Mutating a minibinder against a PEP-utilizing family enzyme

The target was a PEP-utilizing family enzyme from Actinomycetes.

Target sequence: MPDKPIATGVACSKGIATGPVRLVRGVADFAAVRPGDVIVCRTTDPSWTVLFGLAAAVVTETGGILCHAAIVAREYGIPAVVAAEGAMAALENHRTVSVDGTRGRVYAALGFDGKA

Starting binder sequence: DSIIVNFFFKGINFSLEYEDGKLKIKYRSVGEPKRKKVSESEVSKEDLELLKRIYREAVKTLSVNPNKMPEKMRNRLRRFIKWLKRRRQ

All structures and outcomes here were predicted by computation, and none was measured in an experiment.

Step 1. For this binder, K60W was predicted to hinder binding. K60, in the binder's first helix, had grazed target M1, whereas the bulkier tryptophan found no lasting partner. The starting design remained the template, the best design so far and the base for the next mutation.

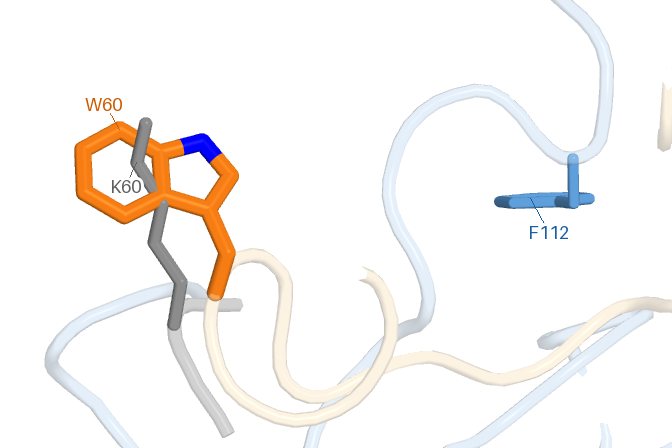
K60W near target F112, with the old side chain in gray, the new one in orange and target residues in blue. Each close-up shows one of several predicted models, with close polar atoms joined by dashes; only those that persist from model to model count as bonds in the text.

Step 2. The binder bearing N6Y, V30Q, K60V and S63H was predicted to stick far worse than the template. It could not be placed reliably on the target and was dropped. Binder N6, in the first strand, had paired with the backbone of target I16, hydrogen-bonded to that of G77 and rested on P79. Tyrosine may have been too large there, but its effect was not isolated.

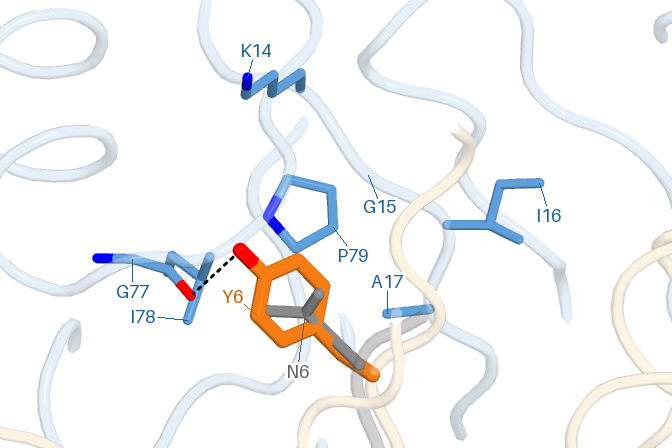
N6Y with target I16, G77, I78 and P79.

Step 3. N65D was flagged as probably indistinguishable from the template in predicted binding. Both side chains at this loop position only brushed target T18 and T96, so the added charge apparently had little to act on. It was not kept.

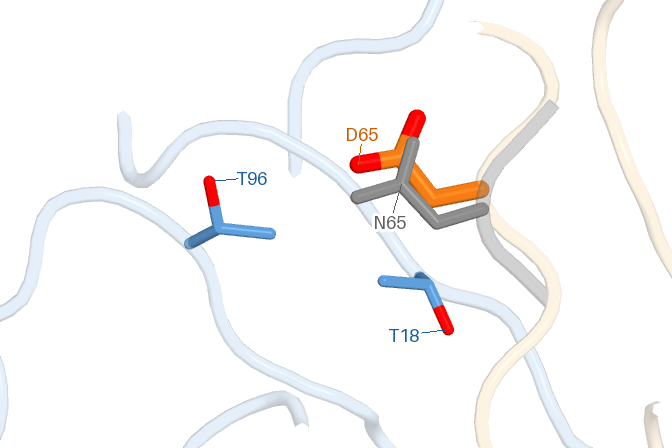
N65D with target T18 and T96.

Step 4. Against the target, I4V made for an essentially unchanged binder in the prediction. Valine preserved the first strand's contacts with target K14 and G15 and its backbone hydrogen bond to I16, while binder E17 gained a salt bridge to target K14. Either branched, strand-favoring side chain seemed adequate, and I4 stayed.

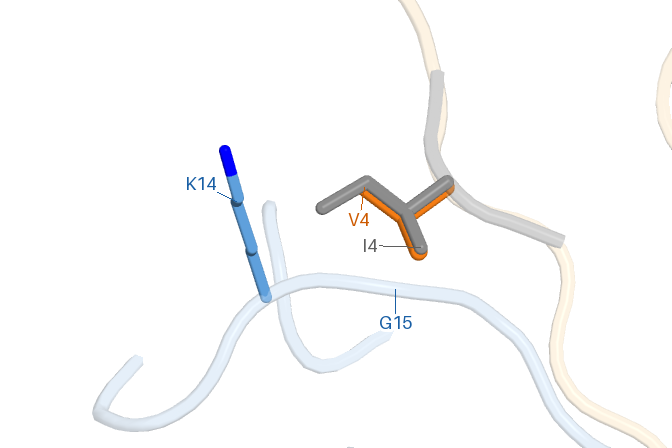
I4V with target K14 and G15.

Step 5. For this binder, V30I was computed to be binding-neutral. The loop residue still leaned on target P35 and now reached L54 too, but the extra nonpolar contact brought no clear gain. The template kept V30.

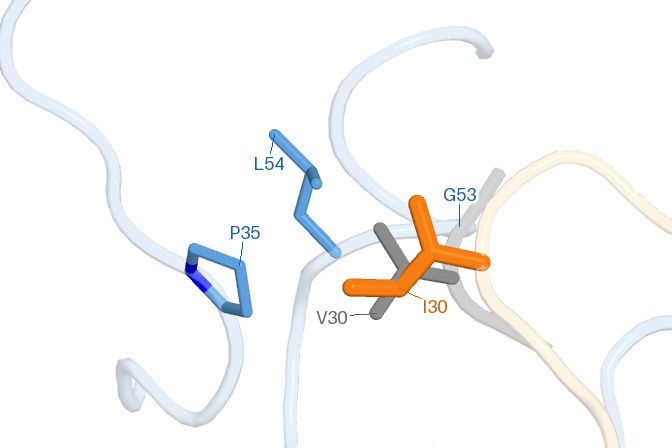
V30I with target P35, G53 and L54.

Step 6. The binder bearing E32Q was expected to stick about as well as the template. Charged or neutral, this loop residue only skimmed target Y76. A hydrogen bond appeared between binder R35 and the backbone of target G77, without evident benefit, and the template stood.

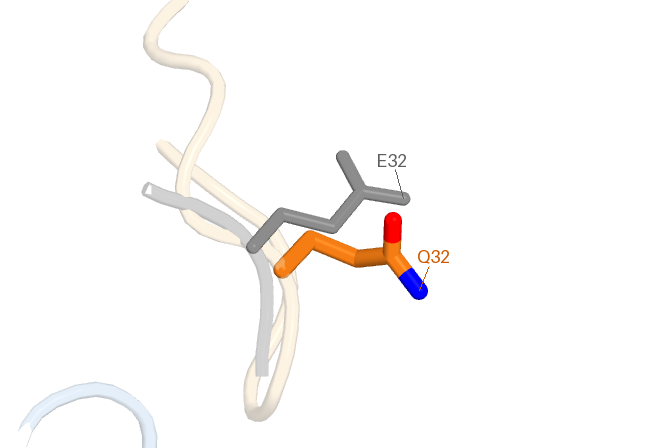
E32Q, with no target residue near enough to draw.

Step 7. P33N was flagged as probably level with the template in modelled binding. Asparagine lay against target Y76 as proline had, suggesting that this loop contact did not need a rigid ring. Binder P70 also met target G114. The mutation was not retained.

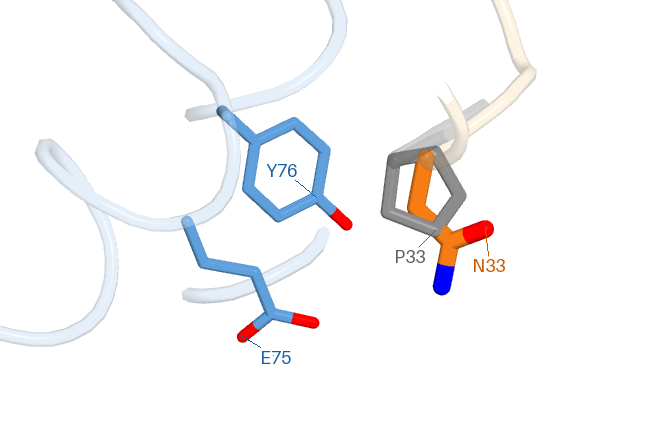
P33N with target E75 and Y76.

Step 8. Against the target, I4V, N6E, F8I and R28E made for a far worse predicted binder. No dependable binding geometry emerged, and the set was discarded. Binder F8, in the first strand, had nestled among target P35, G36, L54, A55 and A56. Binder R28, in the third, had hydrogen-bonded to the backbones of target G53 and Y76. Glutamate side chains cannot donate hydrogen bonds as those of N6 and R28 did, and isoleucine lacks the broad ring of F8. Any of these losses may have mattered, whereas I4V alone had been neutral.

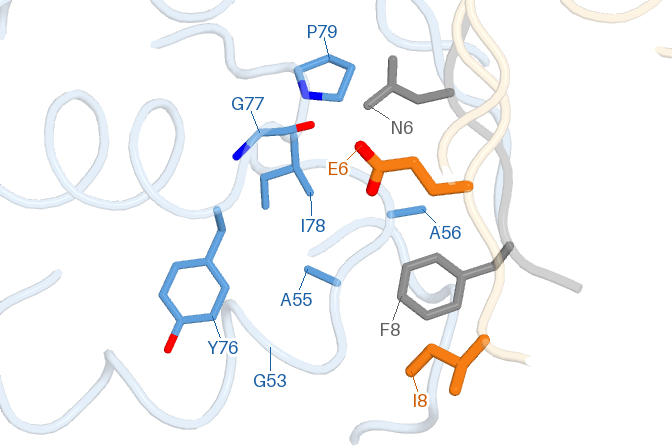
F8I and N6E, laid onto the earlier design's pose, with target A55, A56, G77 and P79.

Step 9. For this binder, R28K, E32V, S63N and N65H together were predicted to hinder binding severely. The variant's position on the target was uncertain, and it was dropped. Binder E32, S63 and N65 had made only glancing contacts, which pointed to the loss of R28's hydrogen bonds to the target backbone, though this step could not establish that.

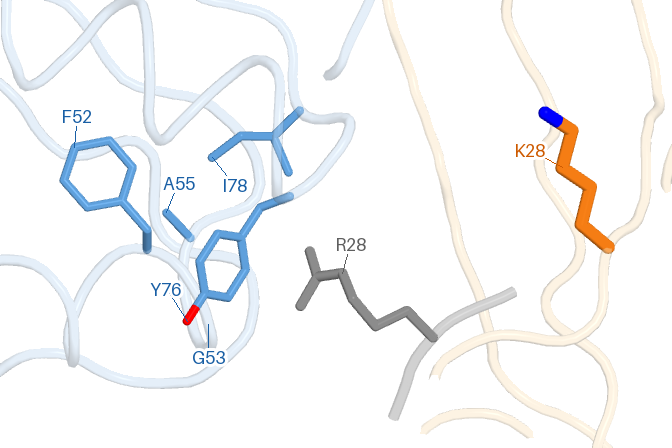
R28K, laid onto the earlier design's pose, with target G53, Y76 and I78.

Step 10. The binder bearing V64L was predicted to stick worse than the template. The loop's backbone hydrogen bond to target T18 survived, so the contacts did not explain the decline. V64 stayed.

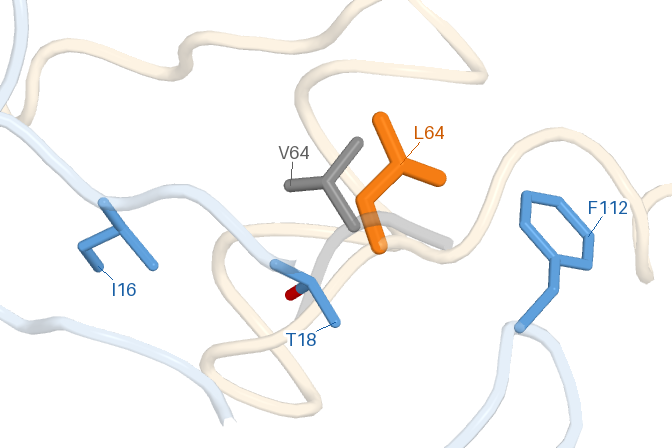
V64L with target I16, T18 and F112.

Step 11. N13K, R35S, L62I and S63L were flagged together as probably far looser than the template in predicted binding. They yielded no trustworthy complex and were set aside. Binder R35 had rested on target G77, and binder L62 had touched target P2 while its backbone bonded to S98. Binder N13 and S63 had been marginal. Changing adjacent residues 62 and 63 may have disturbed their loop, but no single cause could be assigned.

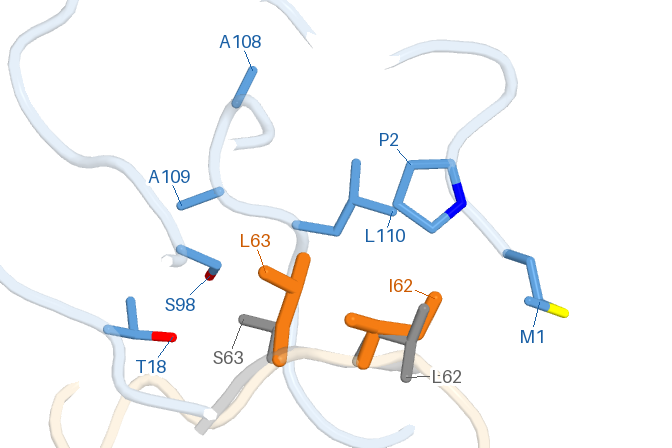
S63L and L62I with target P2, T18, S98 and A109.

Step 12. Against the target, L62Y made for a better predicted binder. Tyrosine kept leucine's contact with target P2 and its backbone hydrogen bond to S98, and also reached I16, D100 and Y107. The longer ring with its polar tip probably suited this mixed nonpolar and polar patch. The L62Y variant became the template.

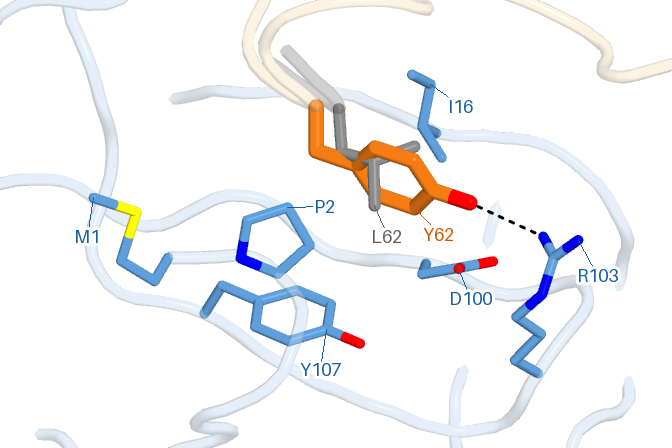
L62Y with target P2, I16, D100, R103 and Y107.

Step 13. For this binder, I4K, F8S, R35E and V64L were computed to hinder binding greatly. No reliable placement was found, and the template was unchanged. Serine removed the ring that had covered the target patch around L54 and A55, I4K put a positive charge near target K14, and R35E reversed a charge beside target G77. Each could have contributed, as could V64L, already unfavorable alone.

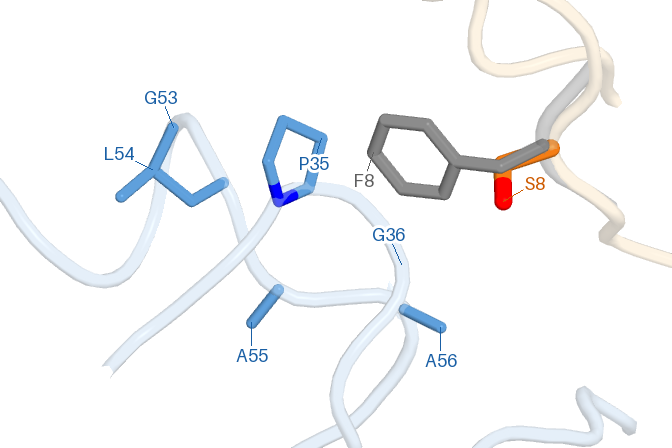
F8S, laid onto the earlier design's pose, with target P35, G36, L54, A55 and A56.

Step 14. The binder bearing N13H was predicted to stick better than the template. In the second strand, asparagine had scarcely reached target A55 and I78, whereas histidine settled against I78, plausibly because its ring offered more surface. Binder N6 shifted a hydrogen bond from the backbone of target G77 to that of I16. Binder I4 lost contact with target G15, and binder S63 lost a hydrogen bond to the backbone of target L110. N13H joined L62Y in the template.

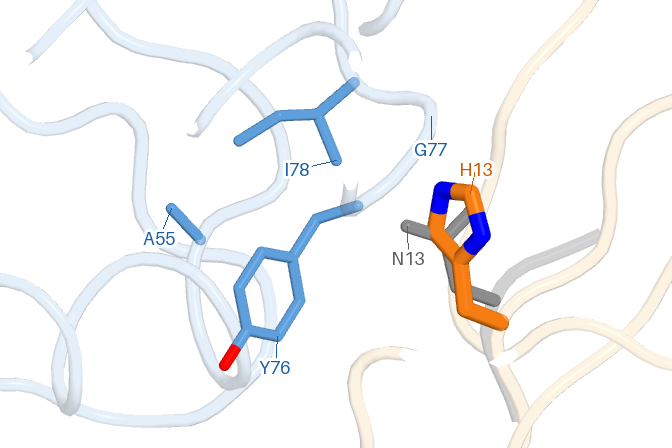
N13H with target A55, Y76, G77 and I78.

Step 15. R28K was flagged as probably much looser than the template in modelled binding. Lysine kept the hydrogen bond to the backbone of target Y76, but lost arginine's bond to G53 and its packing against Y76. Binder F8 slid from target L54 and A55 toward P35, and binder N6 lost its newly gained bond to target I16. New contacts from binder I4 to target K14 and binder R35 to target G77 did not compensate. In this background, arginine's forked head apparently helped by bridging separate stretches of the target. R28 stayed.

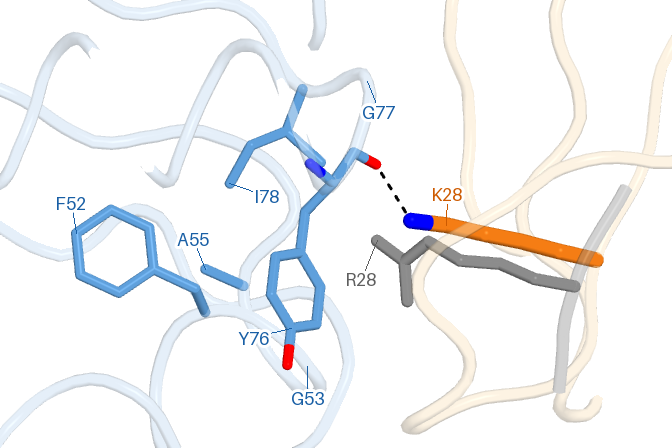
R28K with target G53, A55, Y76 and G77.

Step 16. Against the target, S63D made for a binder of about the same predicted strength. Serine had lightly touched target T18, S98 and A109, while aspartate lay against G111 and hydrogen-bonded to the backbones of G111 and F112. The cost of stripping water from a charged group may have offset those bonds. It was not adopted.

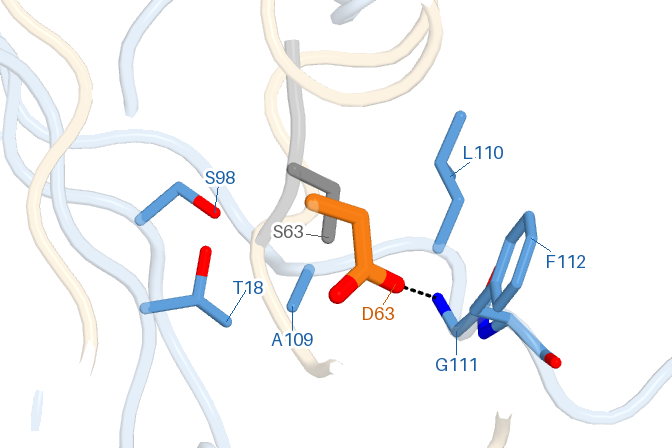
S63D with target T18, S98, G111 and F112.

Step 17. For this binder, N6S, F8Y, V64K and N65L were predicted to hinder binding sharply. The modelled complex was unreliable, and none was kept. Serine shortened the side chain lying on target P79, tyrosine added a hydroxyl at the nonpolar patch around target A55, and lysine brought a charge beside target I16. Binder N65 had been peripheral. The individual effects could not be separated.

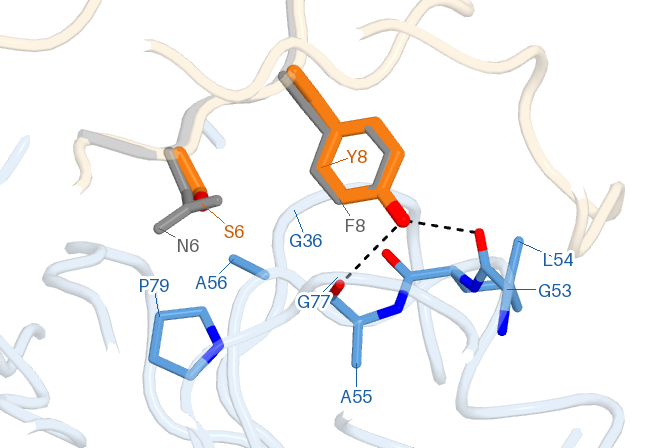
F8Y and N6S with target G36, L54, A55, G77 and P79.

Step 18. The binder bearing R28K, P33K, R35W and N67D was predicted to stick better than the template. Binder K33 kept proline's contacts with target E75 and Y76 and added a salt bridge to E75. Binder W35 exchanged arginine's contact with target G77 for a hydrogen bond to the backbone of Y76, and binder D67 gave up a faint contact with target F112. Binder K28 again bonded only to target Y76, and binder F8 again moved from target L54 and A55 toward P35. Binder I4 regained target G15, and binder N6 returned its hydrogen bond from target I16 to G77.

Since R28K alone had been strongly unfavorable, its companions apparently compensated, perhaps through the new grip on target E75 and Y76. None of those three was tested alone. All four mutations were carried forward.

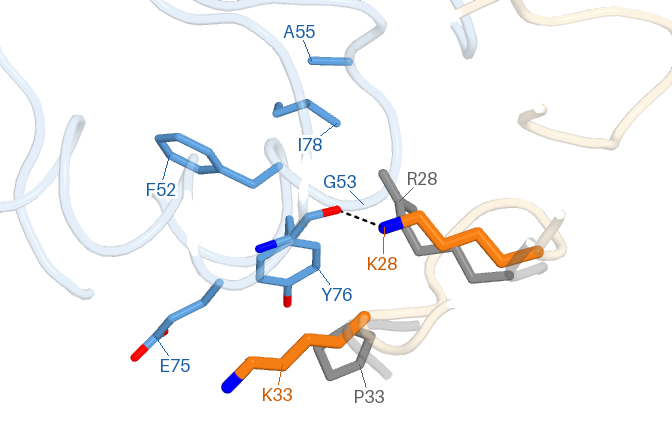
R28K and P33K with target G53, E75, Y76 and I78.

The best design overall carried N13H, R28K, P33K, R35W, L62Y and N67D. It was predicted to bind far better than the starting design, with a confidently modelled interface.

Final binder sequence: DSIIVNFFFKGIHFSLEYEDGKLKIKYKSVGEKKWKKVSESEVSKEDLELLKRIYREAVKTYSVNPDKMPEKMRNRLRRFIKWLKRRRQ

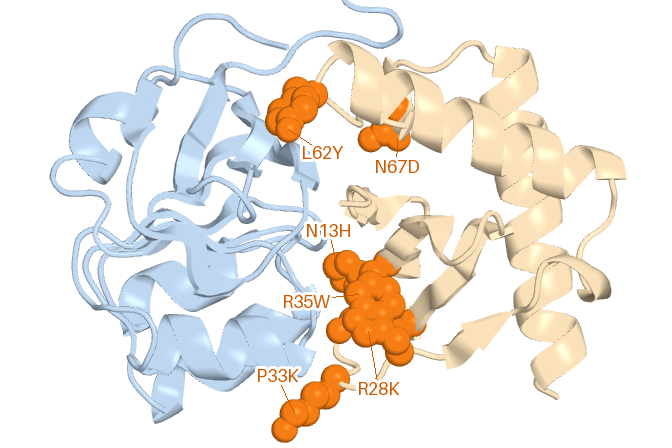
The whole final complex, with the target in pale blue, the binder in pale orange and side chains that differ from the start as orange spheres.

The predictions favored a binder whose first strand paired with the backbone of target I16 through positions 4 and 6. Isoleucine or valine served at 4. The best design retained asparagine at 6, donating a hydrogen bond to target G77, and phenylalanine at 8, against target P35 and G36. Every variant that replaced binder N6 or F8 fared far worse, though always with other mutations present.

The clearest predicted gains came from rings that extended existing contacts: tyrosine at binder position 62, reaching target I16, D100 and Y107, and histidine at 13, which first met target I78 and in the final design bonded to the backbone of target G53. Around target E75 and Y76, the predictions favored hydrogen-bond donors and positive charge, either arginine at binder position 28 or lysine there accompanied by K33, W35 and D67. Valine was preferred to leucine at binder position 64, whose backbone held target T18. Binder R53, E57, M69, P70 and M73 gathered around target F112 in the final complex, but were never varied.

The predictions argued against tryptophan at binder position 60, R28K alone and multiple changes to the first strand. Single mutations at binder positions 30, 32, 33, 63 and 65 made little difference, even when they added contacts, so an extra contact was not in itself a sign of tighter predicted binding.